Q: The target is a DUF5340 domain-containing protein from Cyanophyceae.

Target sequence: MIVMEPLPLPSHIHYETILQILERKAQRVAAKDPMTQTQIQQLILTLRKAFSQQKQLERSCDQLRIPYEYHWSLSNQTPDHSPEA

Starting minibinder sequence: SLVTRAARAFLRSFLQAARLLIELVRARPNDPELKADARIALEIYKDIVSELRSGGSPFGYSPATARALAALRRENRPALARLRRELERVIRQ

The predicted pose of the binder on its target:
């Protein structure tokens, strides 16, 4: 059996960090600037969709036994292990 | 390829979010929270560029994967370069 190269995927931490920033900004902007608040909400939805699509890809990889690893981490704080593998 | 699709979607979303953040900092240049968020965005930018430039690991990628990531980097080089300059500028001011 040929060992497959792990697929490099963005870290969940990157998605979560950007989402936290955007959600905080949407709350602070709220009624003060409705146009900017709408733009922020649209970006949040887009990023959540991208994150959900990656999670679906990860589930498919698990079912097909395609290995993957997280490479798109903030600095050197990101763990590179999946404990459940 | 699956890796290219995931990376492209994330990169597109990141670029859009970072551009909005730059505009928010320009509108409120003395807001320390916005500046801190811009610094975080710059660190995420550096991680993304490092992954796209090196293919992530000197021993980890097939030639096909490395080519796909290099192509994604080339497709987005002007936007990435512009983003770096704008992030550094708004952090500095």
């Amino acid at each position: 059996m040929i060992v497959m190269e792990p697929l490099p995927l963005p870290s969940h931490i990157h998605y979560e960090t950007i989402l936290q920033i955007l959600e905080r900004k949407a709350q602070r902007v709220a009624a003060k600037d409705p146009m900017t608040q709408t733009q922020i909400q649209q970006l949040i939805l887009t990023l959540r969709k991208a994150f959900s699509q990656q999670k679906q890809l990860e589930r498919s990889c698990d079912q097909l036994r395609i290995p993957y690893e997280y490479h798109w981490s903030l600095s050197n704080q990101t763990p590179d292990h999946s404990p459940e593998a | 390829s699956l890796v290219t699709r995931a990376a492209r979607a994330f990169l597109r979303s990141f670029l859009q979010a970072a551009r909005l953040l730059i505009e928010l900092v320009r509108a409120r240049p003395n807001d320390p929270e916005l500046k801190a968020d811009a610094r975080i965005a710059l660190e995420i930018y550096k991680d993304i560029v490092s992954e796209l430039r090196s293919g992530g690991s000197p021993f980890g990628y097939s030639p096909a994967t490395a080519r796909a990531l290099a192509a994604l980097r080339r497709e987005n080089r002007p936007a990435l370069a512009r983003l770096r300059r704008e992030l550094e500028r708004v952090i500095r001011q």

A: Every structure and outcome here is a computational prediction, not a laboratory measurement.

Q: What does arginine in place of the binder's Ile44 do?

A: Predicted binding is greatly reduced. Ile44, on helix 2, rests against the target's His14, Ile18 and Leu74, whereas the arginine design has no reliable placement. A long, charged side chain probably suits this largely nonpolar patch poorly. The starting design remains the running best.

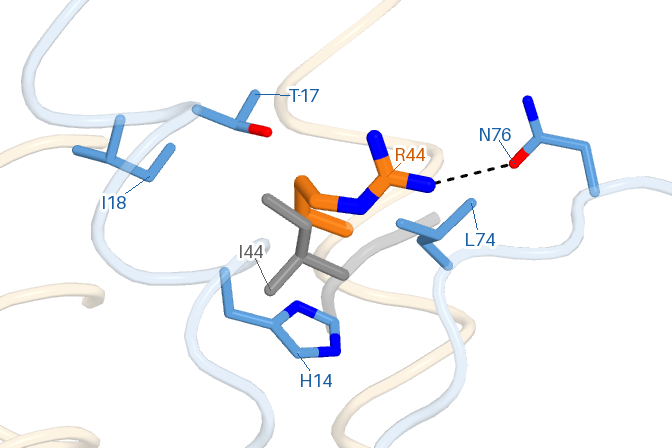
Arginine in place of Ile44 near target His14, Ile18 and Leu74, with the old side chain gray, the new one orange and target residues blue. The close-ups each come from a single predicted structure, whose polar contacts are dashed; the text follows the consensus of the predictions, so the two can differ.

Q: And glutamate in place of Phe10, on helix 1?

A: That design comes out far behind in the prediction. Phe10 nestles among the target's Pro10, His14, Tyr15, Ile18 and Trp72. With glutamate the binding arrangement is uncertain, plausibly because burying a charge among these rings and hydrocarbon groups is costly.

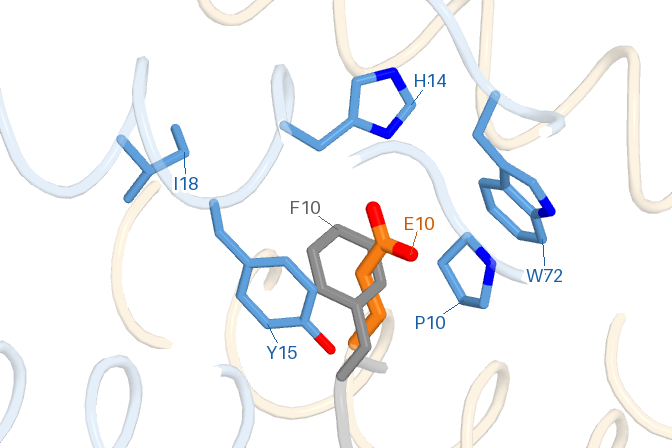
Glutamate in place of Phe10, with target Pro10, His14, Tyr15, Ile18 and Trp72.

Q: What about glycine in place of Ile44?

A: It scores far below the running best, and no dependable complex emerges. Glycine has no side chain to meet the target's His14, Ile18 and Leu74, and it can loosen a helix. Together with the arginine result, this suggests the position needs nonpolar bulk.

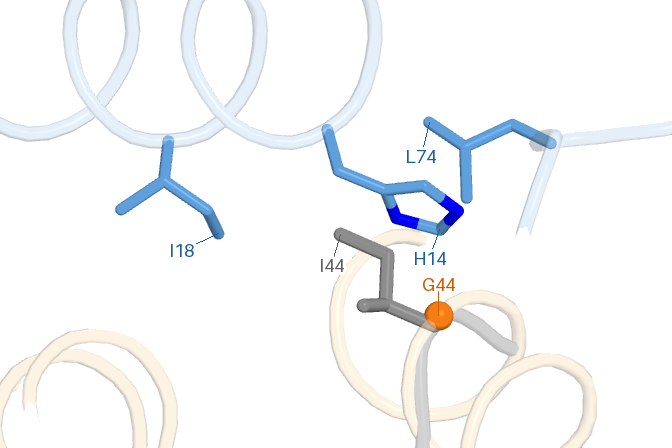
Glycine in place of Ile44, with target His14, Ile18 and Leu74.

Q: How does tyrosine in place of Glu33, on helix 2, fare?

A: Predicted affinity decreases. Glu33 forms salt bridges with the target's Arg24, Lys25 and Arg28, while tyrosine only grazes Arg28. A neutral ring seems a poor replacement for a negative charge beside this positive cluster.

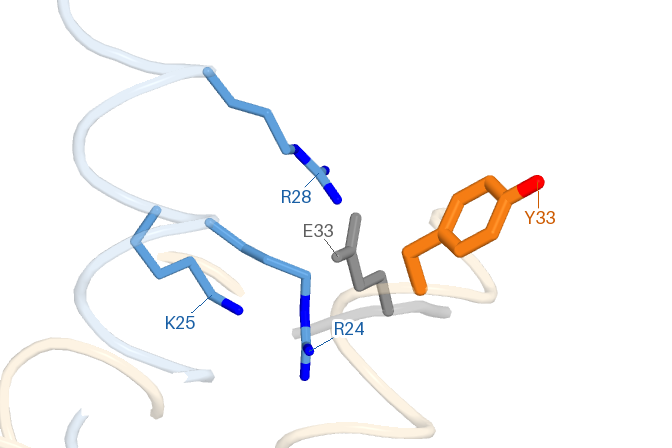
Tyrosine in place of Glu33, with target Arg24, Lys25 and Arg28.

Q: What happens with glutamate in place of Ala17, on helix 1?

A: The predicted effect is strongly negative. Alanine's methyl group touches the target's Leu22, and with glutamate the binder cannot be placed reliably. Crowding, an unpaired charge or both could be responsible.

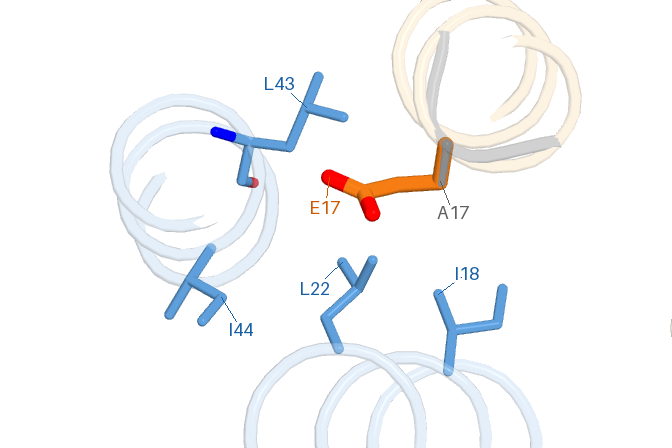
Glutamate in place of Ala17, overlaid on the earlier pose, with the target's Ile18, Leu22, Leu43 and Ile44.

Q: And glutamine in place of Glu33?

A: Predicted affinity decreases sharply. Glutamine has nearly glutamate's shape but cannot form its salt bridges with the target's Arg24, Lys25 and Arg28, and the pose becomes doubtful. Both neutral replacements point to the charge mattering, though the contacts do not explain why glutamine fares worse than tyrosine.

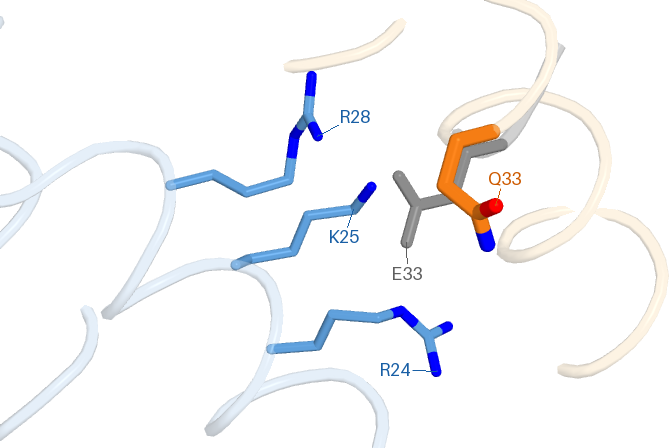
Glutamine in place of Glu33, with target Arg24, Lys25 and Arg28.

Q: What does histidine in place of Asp47, on helix 2, do?

A: The design comes out behind in the prediction. Asp47 lies against the target's His14 and Leu74, and hydrogen-bonds to His14 and the Ser75 backbone. Histidine gives no trustworthy pose, perhaps because its ring cannot reproduce the small carboxylate's hydrogen bonds.

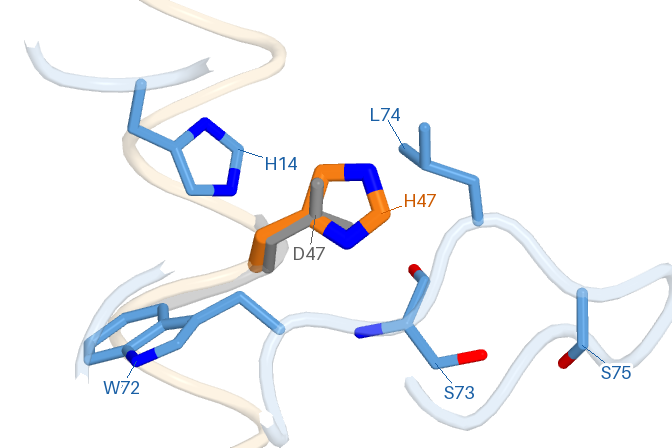
Histidine in place of Asp47, with target His14, Trp72, Leu74 and Ser75.

Q: How about tyrosine in place of Gly56, also on helix 2?

A: Predicted binding is essentially unchanged. Neither residue makes lasting contact with the target, so the added ring apparently has little to offer. The substitution is not kept.

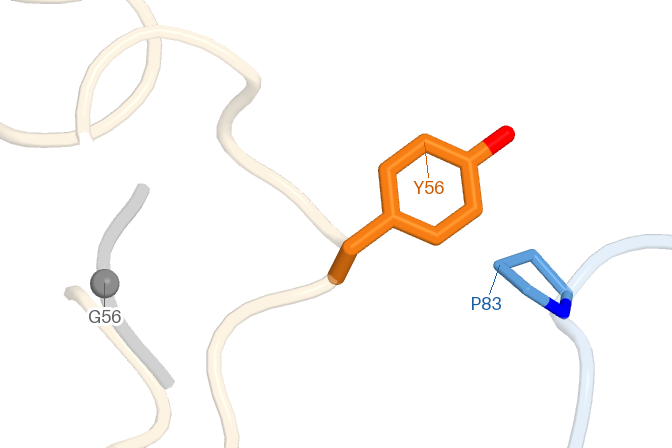
Tyrosine in place of Gly56, with the old binder overlaid on the new pose and target Pro83 shown.

Q: And phenylalanine in place of Leu80, on helix 3?

A: The predicted effect is negative. Neither side chain consistently touches the target, so contacts do not explain this. The larger ring might disturb the binder's own packing.

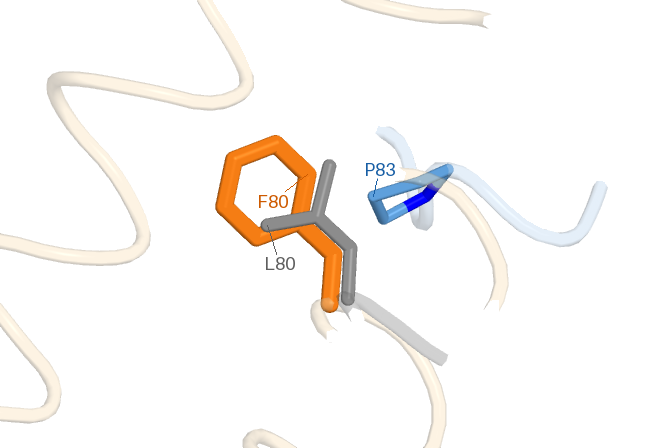
Phenylalanine in place of Leu80, with target Pro83.

Q: What comes of phenylalanine in place of Ser13, on helix 1?

A: It scores far below the running best. Serine sits against the target's Leu47, and with phenylalanine the binder's position is unresolved. There may be room here only for a small side chain.

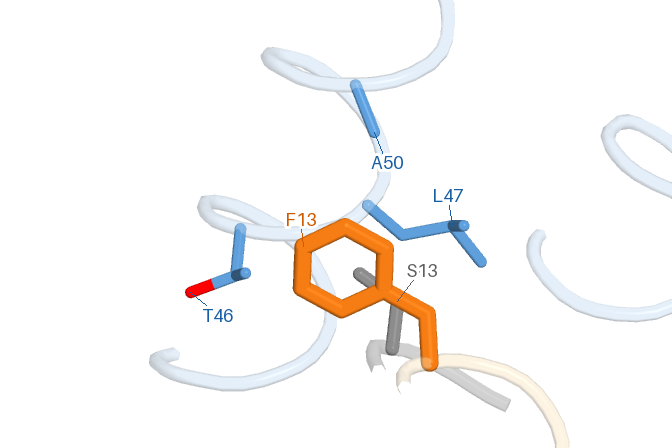
Phenylalanine in place of Ser13, with target Thr46, Leu47 and Ala50.

Q: What about glutamate in place of Leu20, on the same helix?

A: Predicted binding is much reduced. Leu20 meets the target's Ile40 and Leu43, while the glutamate design finds no convincing fit. Those hydrophobic partners probably cannot compensate for stripping water from a carboxylate.

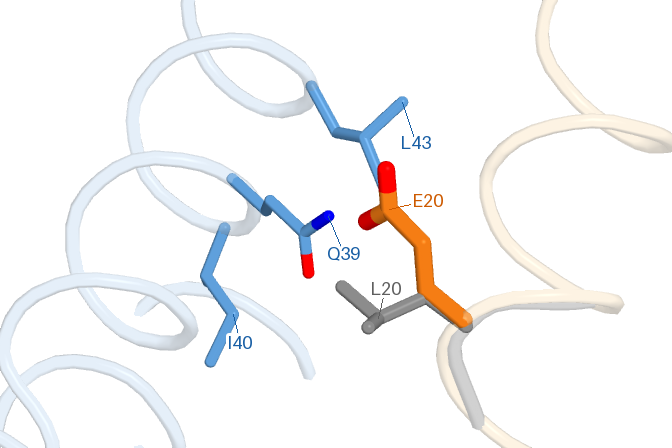
Glutamate in place of Leu20, overlaid on the earlier pose, with target Gln39, Ile40 and Leu43.

Q: And tyrosine in place of Asp47?

A: This comes out far behind in the prediction, so the starting design is still the running best. Aspartate's hydrogen bonds to the target's His14 and Ser75 backbone give way to an uncertain complex. Tyrosine is bulkier than histidine and does worse, consistent with a site that prefers a compact acid.

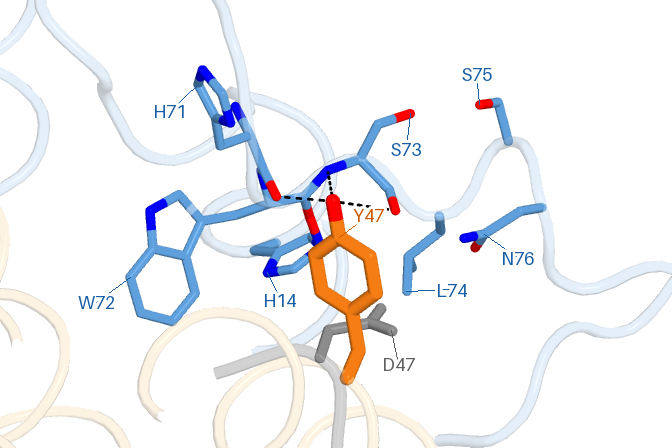
Tyrosine in place of Asp47, with target His14 and His71 through Asn76.

Q: What does arginine in place of Glu23, on helix 1, do?

A: Predicted affinity increases. Glu23 has no regular partner on the target, but arginine hydrogen-bonds to the target's Thr36 and Gln39, likely helped by its reach and its hydrogen-bond donors. Elsewhere, the binder's Asp47 gains contact with target Trp72. This design becomes the running best.

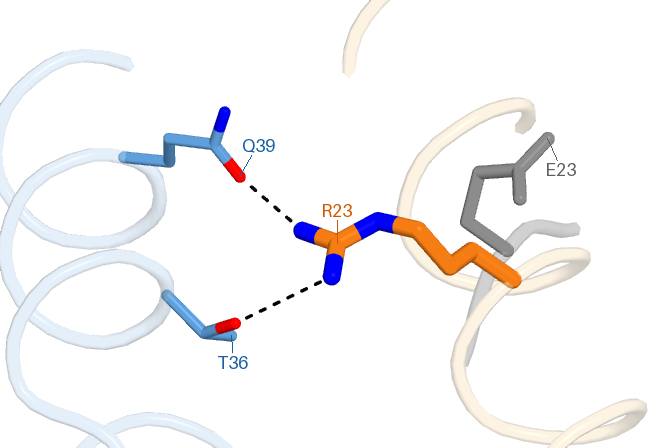
Arginine in place of Glu23, with target Thr36 and Gln39.

Q: How does phenylalanine in place of Leu20 fare?

A: It comes out ahead in the prediction. Phenylalanine keeps leucine's contacts with the target's Ile40 and Leu43 and extends to Thr36, although the binder's Gln16 loses touch with target Leu43. Given the glutamate result, this patch appears to reward a broader hydrophobic surface. The running best now carries Phe20 and Arg23.

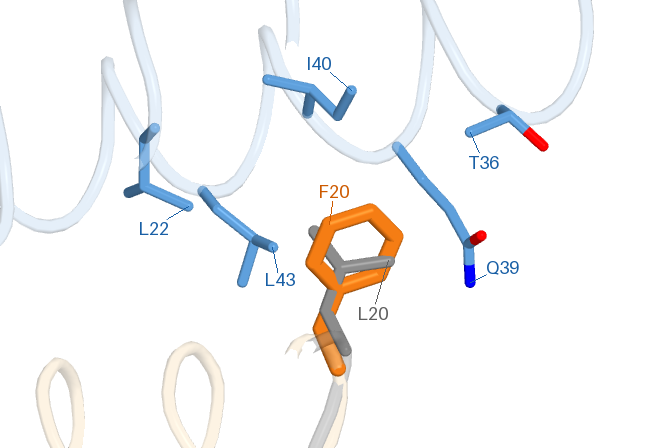
Phenylalanine in place of Leu20, with target Thr36, Gln39, Ile40 and Leu43.

Q: And methionine in place of Glu51, on helix 2?

A: Predicted binding is improved. Glu51 hydrogen-bonds to the target's His71 and leans on His71 and Trp72. Methionine instead lies along the target's Pro8, Leu9 and Pro10, a nonpolar stretch that plausibly suits its flexible, hydrophobic side chain.

Other shifts may contribute. The binder's Ser13 reaches target Thr46, its Tyr61 reaches target Leu7, and its Asp47 hydrogen-bonds to the target's Ser73 backbone. Meanwhile, the binder's Val3 leaves target Pro8, and its Ala7 and Phe10 leave target Trp72. Met51 joins the running best.

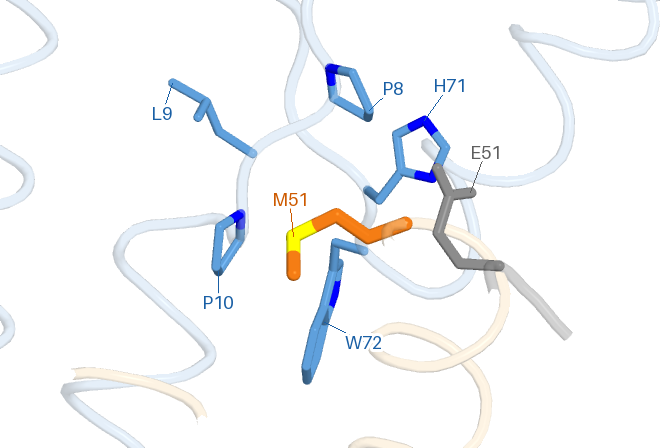
Methionine in place of Glu51, with target Pro8, Leu9, Pro10, His71 and Trp72.

Q: What about aspartate in place of Ser62, in a binder loop?

A: The predicted effect is roughly neutral. Ser62 hydrogen-bonds to target Glu5 in the starting design but has no persistent target contact in the running best. Aspartate merely brushes target Met4 and is not carried forward.

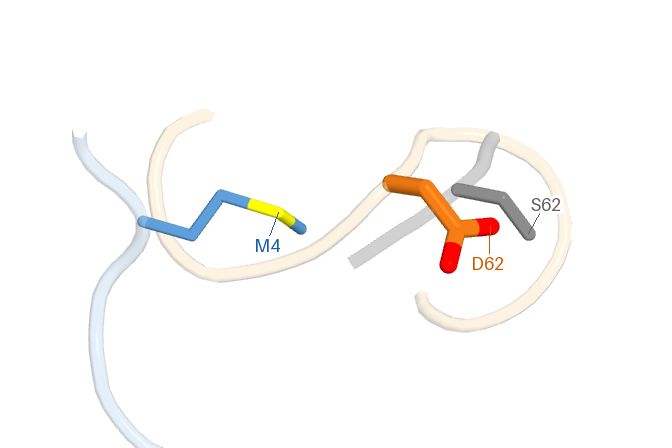
Aspartate in place of Ser62, with target Met4.

Q: Which design is best overall?

A: The one combining Phe20, Arg23 and Met51. It scores far above the starting design, and its interface is predicted with confidence.

Final sequence: SLVTRAARAFLRSFLQAARFLIRLVRARPNDPELKADARIALEIYKDIVSMLRSGGSPFGYSPATARALAALRRENRPALARLRRELERVIRQ

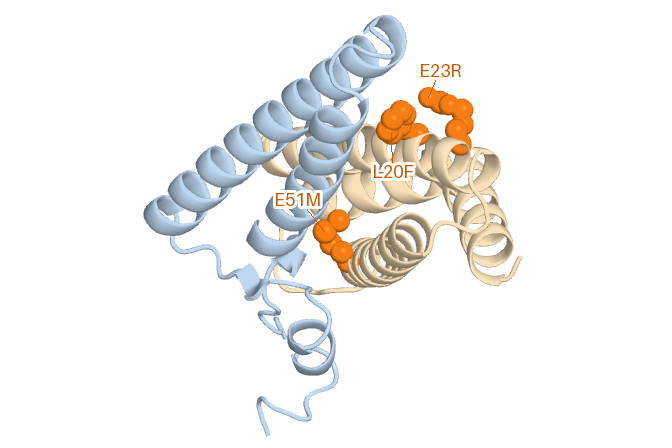
The final complex, with the target pale blue, the binder pale orange and the substituted Phe20, Arg23 and Met51 side chains as orange spheres.

Q: What does this target want from a binder?

A: The predictions favor a hydrophobic face across the binder's first two helices. Binder Phe10 meets target Pro10, His14 and Tyr15, and binder Ile44 meets target His14 and Ile18. An aromatic ring at binder position 20 suits target Ile40 and Leu43, and a flexible nonpolar chain at 51 suits target Pro8 through Pro10.

Around that face, they favor matched polar groups: a negative charge at binder position 33 for target Arg24, Lys25 and Arg28, a compact acid at 47 for target His14 and nearby backbone, and a long hydrogen-bond donor at 23 for target Gln39. Binder positions 13 and 17 appear best kept small.

They disfavor the charges tried at binder positions 10, 17, 20 and 44, glycine at 44, loss of the charge at 33, and rings at 13, 47 and 80, even though position 80 lies outside the modelled interface.